Mutational analysis of a minibinder against a putative pre-16S rRNA nuclease

The starting design was a 69-residue minibinder that sat with its first and third helices against a putative bacterial pre-16S rRNA nuclease.

Target sequence: MYRLKEERTLAIDFGSKRIGIAITDPLNMFAYPLTTLSNDSTFIEKFKKILTEYSVVRIIVGMPYKESGEESVTGKVVLEFVENLKKQVTLEIILADERYSSEIAKQRIIESVPSKKKRRDKSLLDKNAAAVILEDYLRSNCS

Starting binder sequence: QPMSAEEQEERAKILAAMEFFLRYAERNSGYSEEVRRRVRSLVRAARRARSLEELLSLYPRLGDVFTAQ

Predicted structure:
């Protein structure tokens, strides 16, 4: 039985240049894209502000086990990011195995026929990918 | 059957959350007009909903709208 909650779950889609962020709605029933942050020295302070503003109690980080050898991001880099993040925050951090992500949900978020603006706007793609990660987490923990 | 006071309060909170997502869709430049129309349609249906059950059937569909293109 669910009811309105203010304690949110947040998901991260880590990338070498950009970090996509999604969050649950107040009822914890779906994920929506929140923002995309630059992966640079400004990240941690901006991220901490989001954690406080949205009363986040849990962080989900996507783990790219399904990579076919592509060079964009490796699991080692993601693990290093998570280890550094643990030094900065005390919240629970869960690694989500992207191999079990819904391909249909990914298609709905990523594949649409993008406009030139959408194709050139990498921040929109990154935060949408974080929403897939979070939606799959919610489905796995739904009773 | 009339809603209990608790159900009425819960309905109001769900509707307020849906109103928030209406503004979210309108202010986010990354969403198309089609997405905005779908959100407006859901919120209009929610404003007319007569039961908590009806609201709970509508509310999760916002997630589908924001993850679709």

The interface centered on the target loop from Asp25 to Phe30 and the adjoining strand. On binder helix 1, Ile14 rested against target Leu27, Phe21 met target Asp25, Phe30 and Tyr32, and Tyr24 reached the strand. On binder helix 3, Tyr59 and Leu62 lay against the loop. All structures and outcomes described here came from computation, and none was measured. Each variant was made from, and compared with, the best design so far, termed the reference.

1. The binder received leucine in place of Ala17, asparagine in place of Tyr59 and isoleucine in place of Leu62. Ala17 had grazed target Pro26, Leu62 had met target Phe30, and Tyr59 had hydrogen-bonded to target Asp25 while lying against Leu27, Met29 and Phe30. Predicted affinity was lower. No reliable pose emerged; loss of the tyrosine may have contributed, but its effect was not isolated.

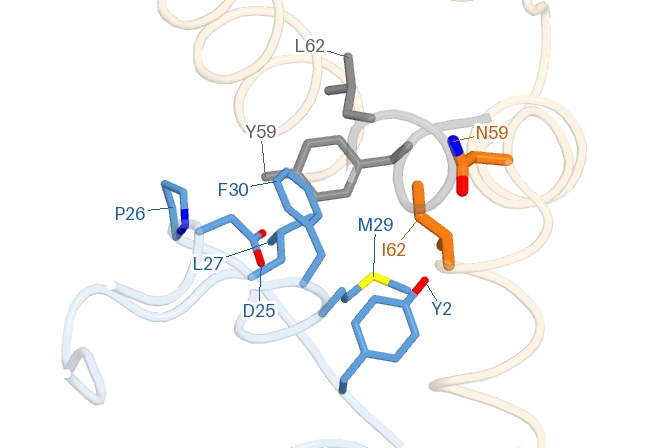
Asparagine in place of Tyr59 and isoleucine in place of Leu62, overlaid on the reference pose, with old side chains gray, new ones orange and target residues, including Asp25 and Phe30, blue. In every panel, a dashed line is a polar contact in that particular model; the text counts only contacts that most of the models share.

2. Arginine was put in place of Pro60, a helix 3 residue that had only brushed target Met29 and Phe30. The mutation was computed to be strongly favorable, and this variant became the reference. In a shifted pose, Arg60 lay against target Met29 and binder Phe66 reached target Phe30. The longer side chain may have helped, as may removing proline from a helix.

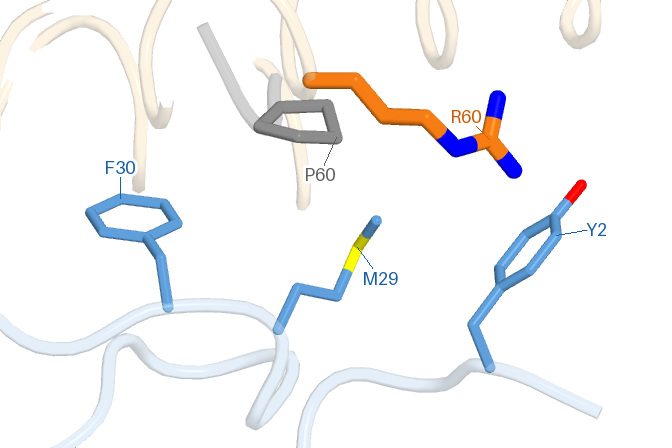
Arginine in place of Pro60, with target Tyr2, Met29 and Phe30.

3. This variant carried phenylalanine in place of Ile14, tryptophan in place of Leu56 and tryptophan in place of Phe66. Ile14 and, marginally, Leu56 had touched target Leu27, while Phe66 had met target Phe30. Predicted affinity was much lower, and the binder could not be placed with confidence. Together, the larger side chains may have crowded the target loop.

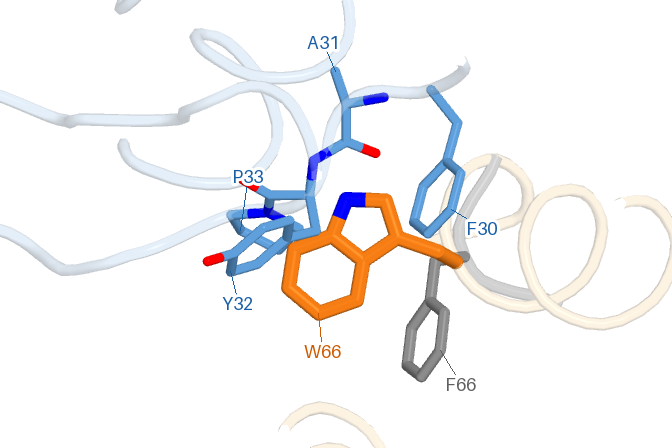
Tryptophan in place of Phe66, overlaid on the reference pose, with target Phe30 to Pro33.

4. Alanine was introduced in place of Leu55, a helix 3 residue without stable target contact. Predicted affinity was essentially unchanged, and the reference was kept. Alanine made no stable contact either, suggesting that the position mattered little to the interface.

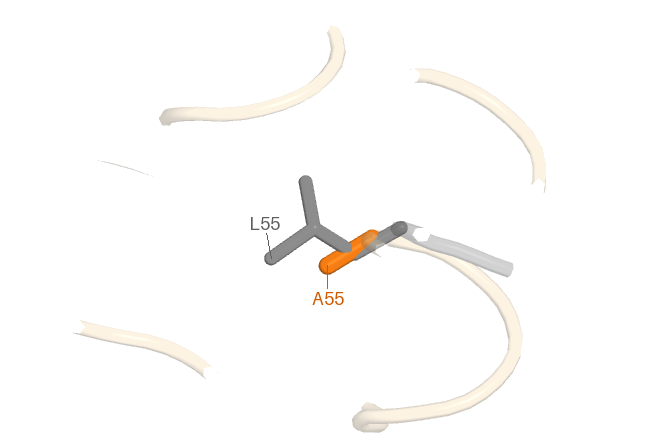
Alanine in place of Leu55, with no target residue near enough to show.

5. Helix 1 received tyrosine in place of Phe21, whose ring had rested among target Asp25, Pro26, Phe30 and Tyr32. This was computed to be highly unfavorable. No dependable pose was found, perhaps because the added hydroxyl lacked room or a hydrogen-bonding partner in this largely nonpolar site.

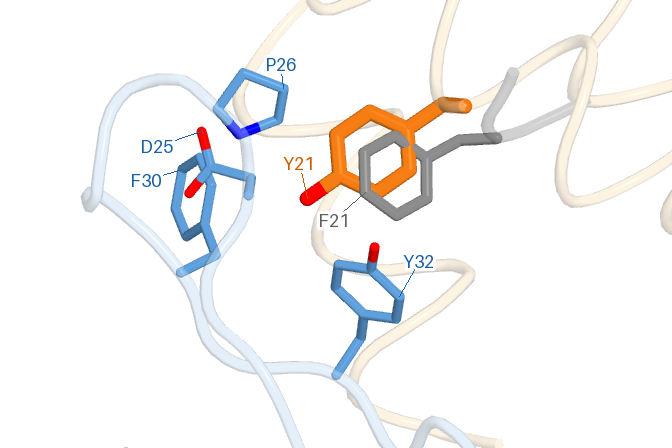
Tyrosine in place of Phe21, with target Asp25, Pro26, Phe30 and Tyr32.

6. Glutamine was tested in place of Tyr24, which had contacted target Tyr32 and hydrogen-bonded to the backbone of target Pro33. Predicted affinity stayed about level, leaving the reference as it was. The pose shifted, and Gln24 only skimmed target Tyr32, Leu34 and Tyr54. New contacts, from binder Ala17 to target Leu27 and binder Phe20 to target Pro26 and Tyr54, may have offset losses here and elsewhere.

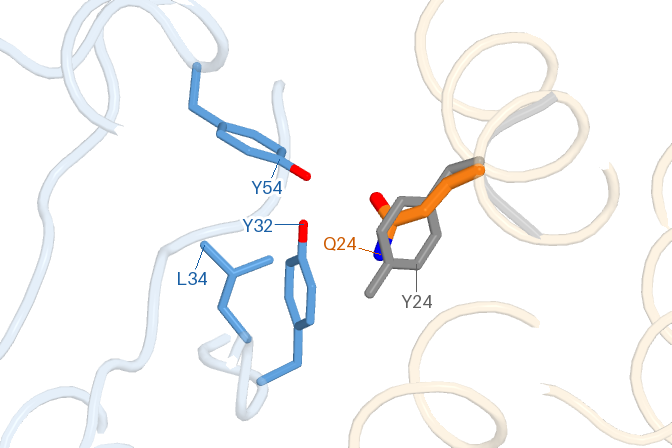
Glutamine in place of Tyr24, with the earlier binder overlaid on the new pose beside target Tyr32, Leu34 and Tyr54.

7. Isoleucine was put in place of Gly63, which lay on helix 3 in faint contact with target Phe30. Predicted affinity was far lower. The variant had no reliable pose, suggesting that a branched side chain obstructed the helix's approach to the target.

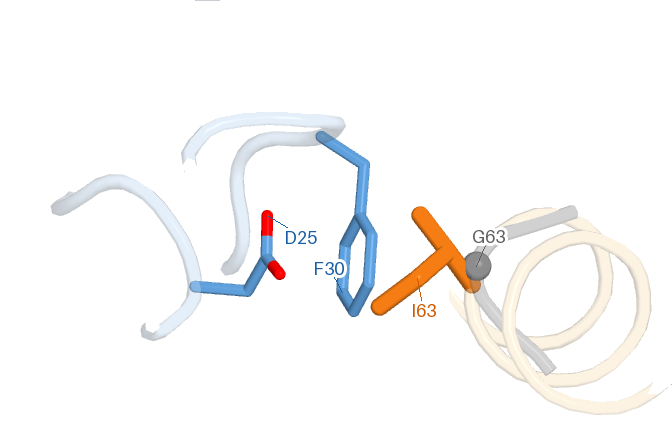
Isoleucine in place of Gly63, overlaid on the reference pose, with target Asp25 and Phe30.

8. The binder received valine in place of Tyr59, the hydrogen-bond partner of target Asp25 and neighbor of target Leu27, Met29 and Phe30. The mutation was computed to be strongly unfavorable. As in the variant with asparagine here, no trustworthy pose emerged. Both short side chains presumably lacked tyrosine's reach and broad packing surface.

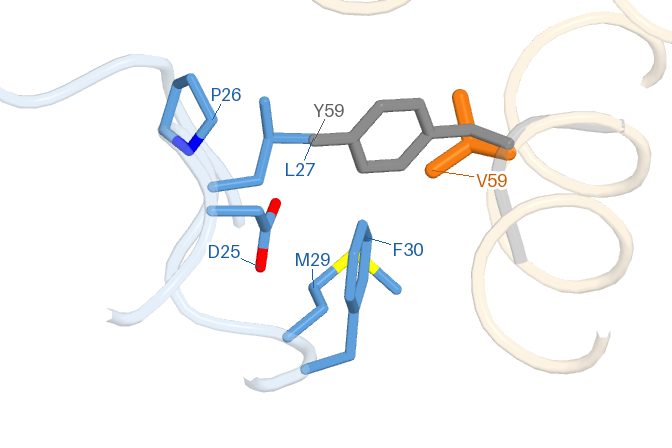
Valine in place of Tyr59, overlaid on the reference pose, with target Asp25, Leu27, Met29 and Phe30.

9. This variant combined glutamate in place of Tyr31, alanine in place of Leu56 and serine in place of Gln69. Tyr31, in a binder loop, had grazed target Pro33 and Ser112, Leu56 had grazed target Leu27, and the terminal Gln69 had no lasting contact. Predicted affinity was lower. None of the new residues engaged the target steadily. The pose shifted, bringing helix 1 against target Tyr2 but breaking contacts made by binder Tyr24, Arg60 and Phe66, possibly a poor exchange.

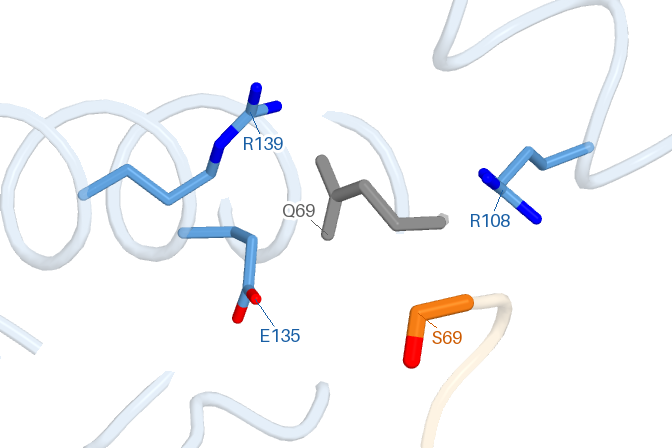
Serine in place of Gln69, with target Arg108, Glu135 and Arg139.

10. The mutations were phenylalanine in place of Lys13, tryptophan in place of Tyr24 and histidine in place of Thr67. Lys13 had touched target Leu4, Tyr24 target Tyr32 and Pro33, and Thr67, in the binder's tail, target Glu135. The combination was computed to be highly unfavorable. Yet Phe13 met target Glu6, Pro26 and Leu27, Trp24 met target Tyr32 and Leu34, and His67 hydrogen-bonded to target Arg108, Glu135 and the Ala31 backbone. Apart from the lost bond to Pro33, the contacts offered no explanation.

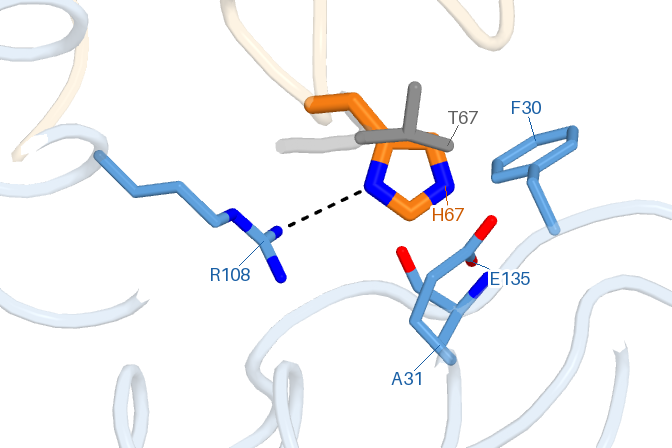
Histidine in place of Thr67, with target Phe30, Ala31, Arg108 and Glu135.

11. Glutamine was introduced in place of Phe20, which had leaned from helix 1 onto target Tyr32. Much lower predicted affinity followed. Gln20 scarcely reached target Glu6 and Pro26, binder Arg60 left target Met29, and binder Phe66 moved from target Phe30 to Tyr32. The position probably needed a nonpolar side chain.

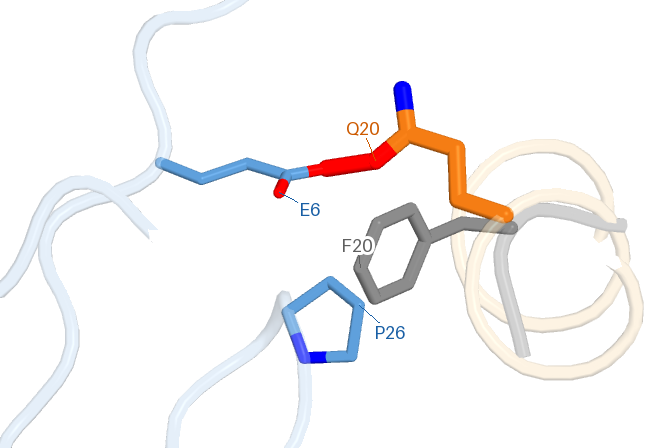
Glutamine in place of Phe20, with the earlier binder overlaid on the new pose beside target Glu6 and Pro26.

12. The binder received isoleucine in place of Phe20, leucine in place of Phe21 and glutamine in place of Thr67. Both rings had touched target Tyr32, with Phe21 also meeting target Asp25, Pro26 and Phe30, and Thr67 had touched target Glu135. Predicted affinity was much higher, making this variant the reference. In a shifted pose, Ile20 met target Glu6 and Pro26, while Leu21 retained target Pro26, Phe30 and Tyr32. Gln67 lay against target Tyr32 and hydrogen-bonded to target Glu135 and the Ala31 backbone. Smaller hydrophobic residues may have seated helix 1 better while glutamine secured the tail, but their contributions could not be separated.

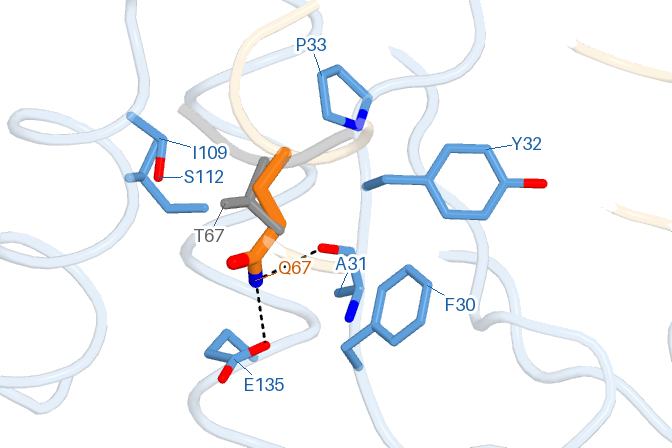
Glutamine in place of Thr67, with the earlier binder overlaid on the new pose beside target residues including Ala31, Tyr32 and Glu135.

13. Helix 1 received threonine in place of Ala12, lysine in place of Ala16 and methionine in place of Ile20. Ala12 had contacted target Tyr2, Ala16 had brushed target Tyr2 and Leu4, and Ile20 had met target Glu6 and Pro26. The set was computed to be unfavorable. Lys16 formed a salt bridge with target Glu6, but Thr12 had no stable contact, Met20 kept only target Pro26, and binder Tyr24 left target Tyr54. The lost packing apparently outweighed the charge pair.

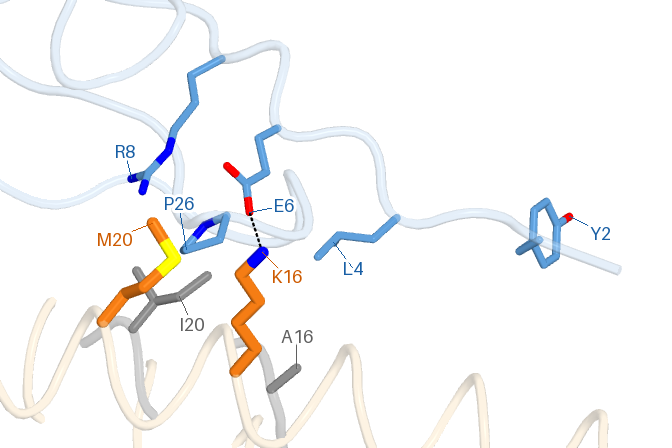
Methionine in place of Ile20 and lysine in place of Ala16, with target Tyr2, Leu4, Glu6, Arg8 and Pro26.

14. Glutamate was tested in place of Ala17, which had sat against target Pro26 and Leu27. Predicted affinity was far lower, and the pose could not be reliably assigned. A larger, charged side chain was probably ill suited to this close nonpolar contact.

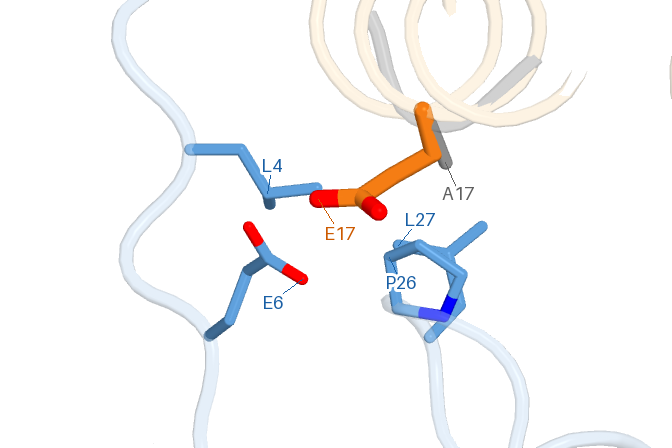
Glutamate in place of Ala17, overlaid on the reference pose, with target Leu4, Glu6, Pro26 and Leu27.

15. The tail received valine in place of Ala68, which had lightly touched target Ser112 and Val113. The mutation was computed to be favorable and was carried into the reference. Val68 nestled against target Arg108, Ser112, Val113 and Asn128, with its backbone hydrogen-bonded to Asn128, and binder Leu21 gained contact with target Asp25. The added methyl groups likely filled space that alanine had left open.

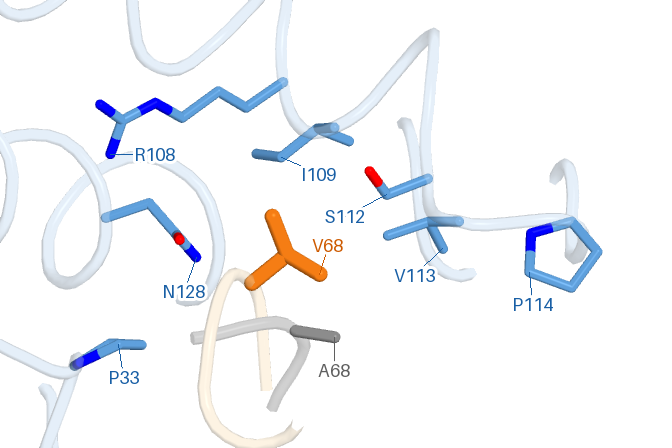
Valine in place of Ala68, with target residues including Arg108, Ser112, Val113 and Asn128.

16. Glutamine was put in place of Leu56, which now lay against target Met29. There was no appreciable change in predicted affinity, and leucine was retained. Gln56 made no lasting contact, binder Lys13 left target Leu27, and binder Leu21 left target Asp25, implying that these contacts contributed little.

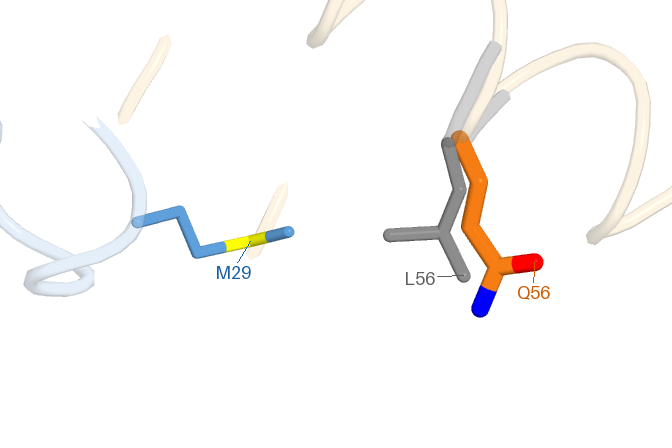
Glutamine in place of Leu56, with target Met29.

17. Phenylalanine was introduced in place of Ala17, the helix 1 neighbor of target Pro26 and Leu27. This was computed to be strongly unfavorable. The ring touched both residues and target Leu4, and binder Tyr24 and Phe66 gained contacts. However, binder Ala12 lost target Tyr2, and binder Lys13 and Ile14 lost target Leu27. The bulk probably displaced part of the helix, consistent with the variants bearing leucine or glutamate here.

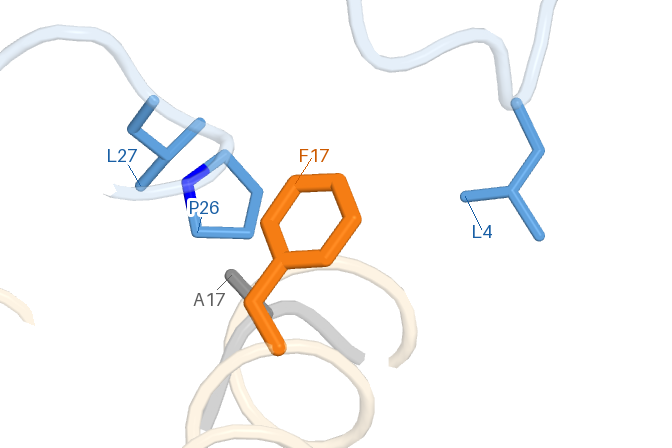
Phenylalanine in place of Ala17, with target Leu4, Pro26 and Leu27.

18. Leucine was tested in place of Tyr31, a binder loop residue in marginal contact with target Tyr32. The effect was computed to be about neutral, and the reference stood. Leu31 had no steady partner, binder Val68 exchanged target Val113 for Ile109, and binder Leu21 left target Asp25. Position 31 appeared peripheral.

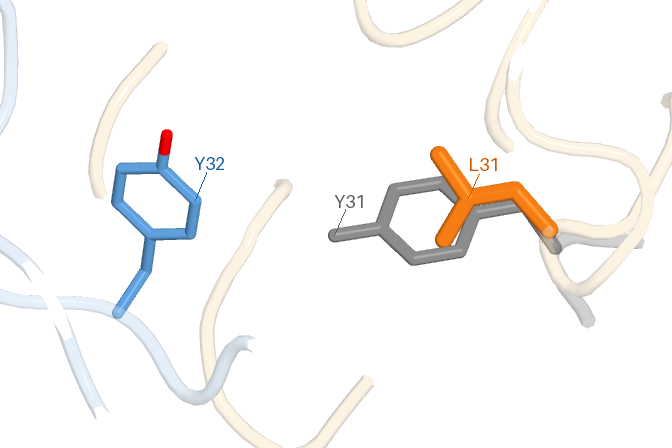
Leucine in place of Tyr31, with target Tyr32.

The best design overall was variant 15, with a confidently modelled interface and much higher predicted affinity than the starting design. It carried isoleucine in place of Phe20, leucine in place of Phe21, arginine in place of Pro60, glutamine in place of Thr67 and valine in place of Ala68.

Final binder sequence: QPMSAEEQEERAKILAAMEILLRYAERNSGYSEEVRRRVRSLVRAARRARSLEELLSLYRRLGDVFQVQ

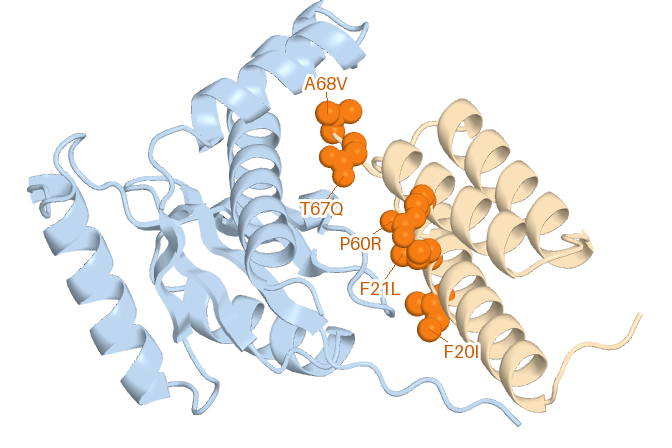
The final complex, with the target pale blue, the binder pale orange and side chains that differ from the starting design as orange spheres.

The predictions favored a binder that enclosed the target loop from Asp25 to Phe30, together with Tyr32, in closely fitting, mostly nonpolar side chains. On the binder, this meant tyrosine at 59 to cover the loop and bond to target Asp25, small residues at 17 and 63, and hydrophobic residues at 20 and 21, supported by Ile14 and Phe66. Valine at 68 extended the interface to the target helices around Ser112 and Asn128. Arginine was preferred to proline at 60, and glutamine at 67 belonged to a favorable combination, although neither kept a steady contact in the final model. Binder positions 24, 31, 55 and 56 each tolerated a single mutation. The predictions disfavored bulk or charge at 17, bulk at 63, polar groups at 20 or 21 and a short side chain at 59, and added hydrogen bonds or salt bridges did not ensure higher predicted affinity.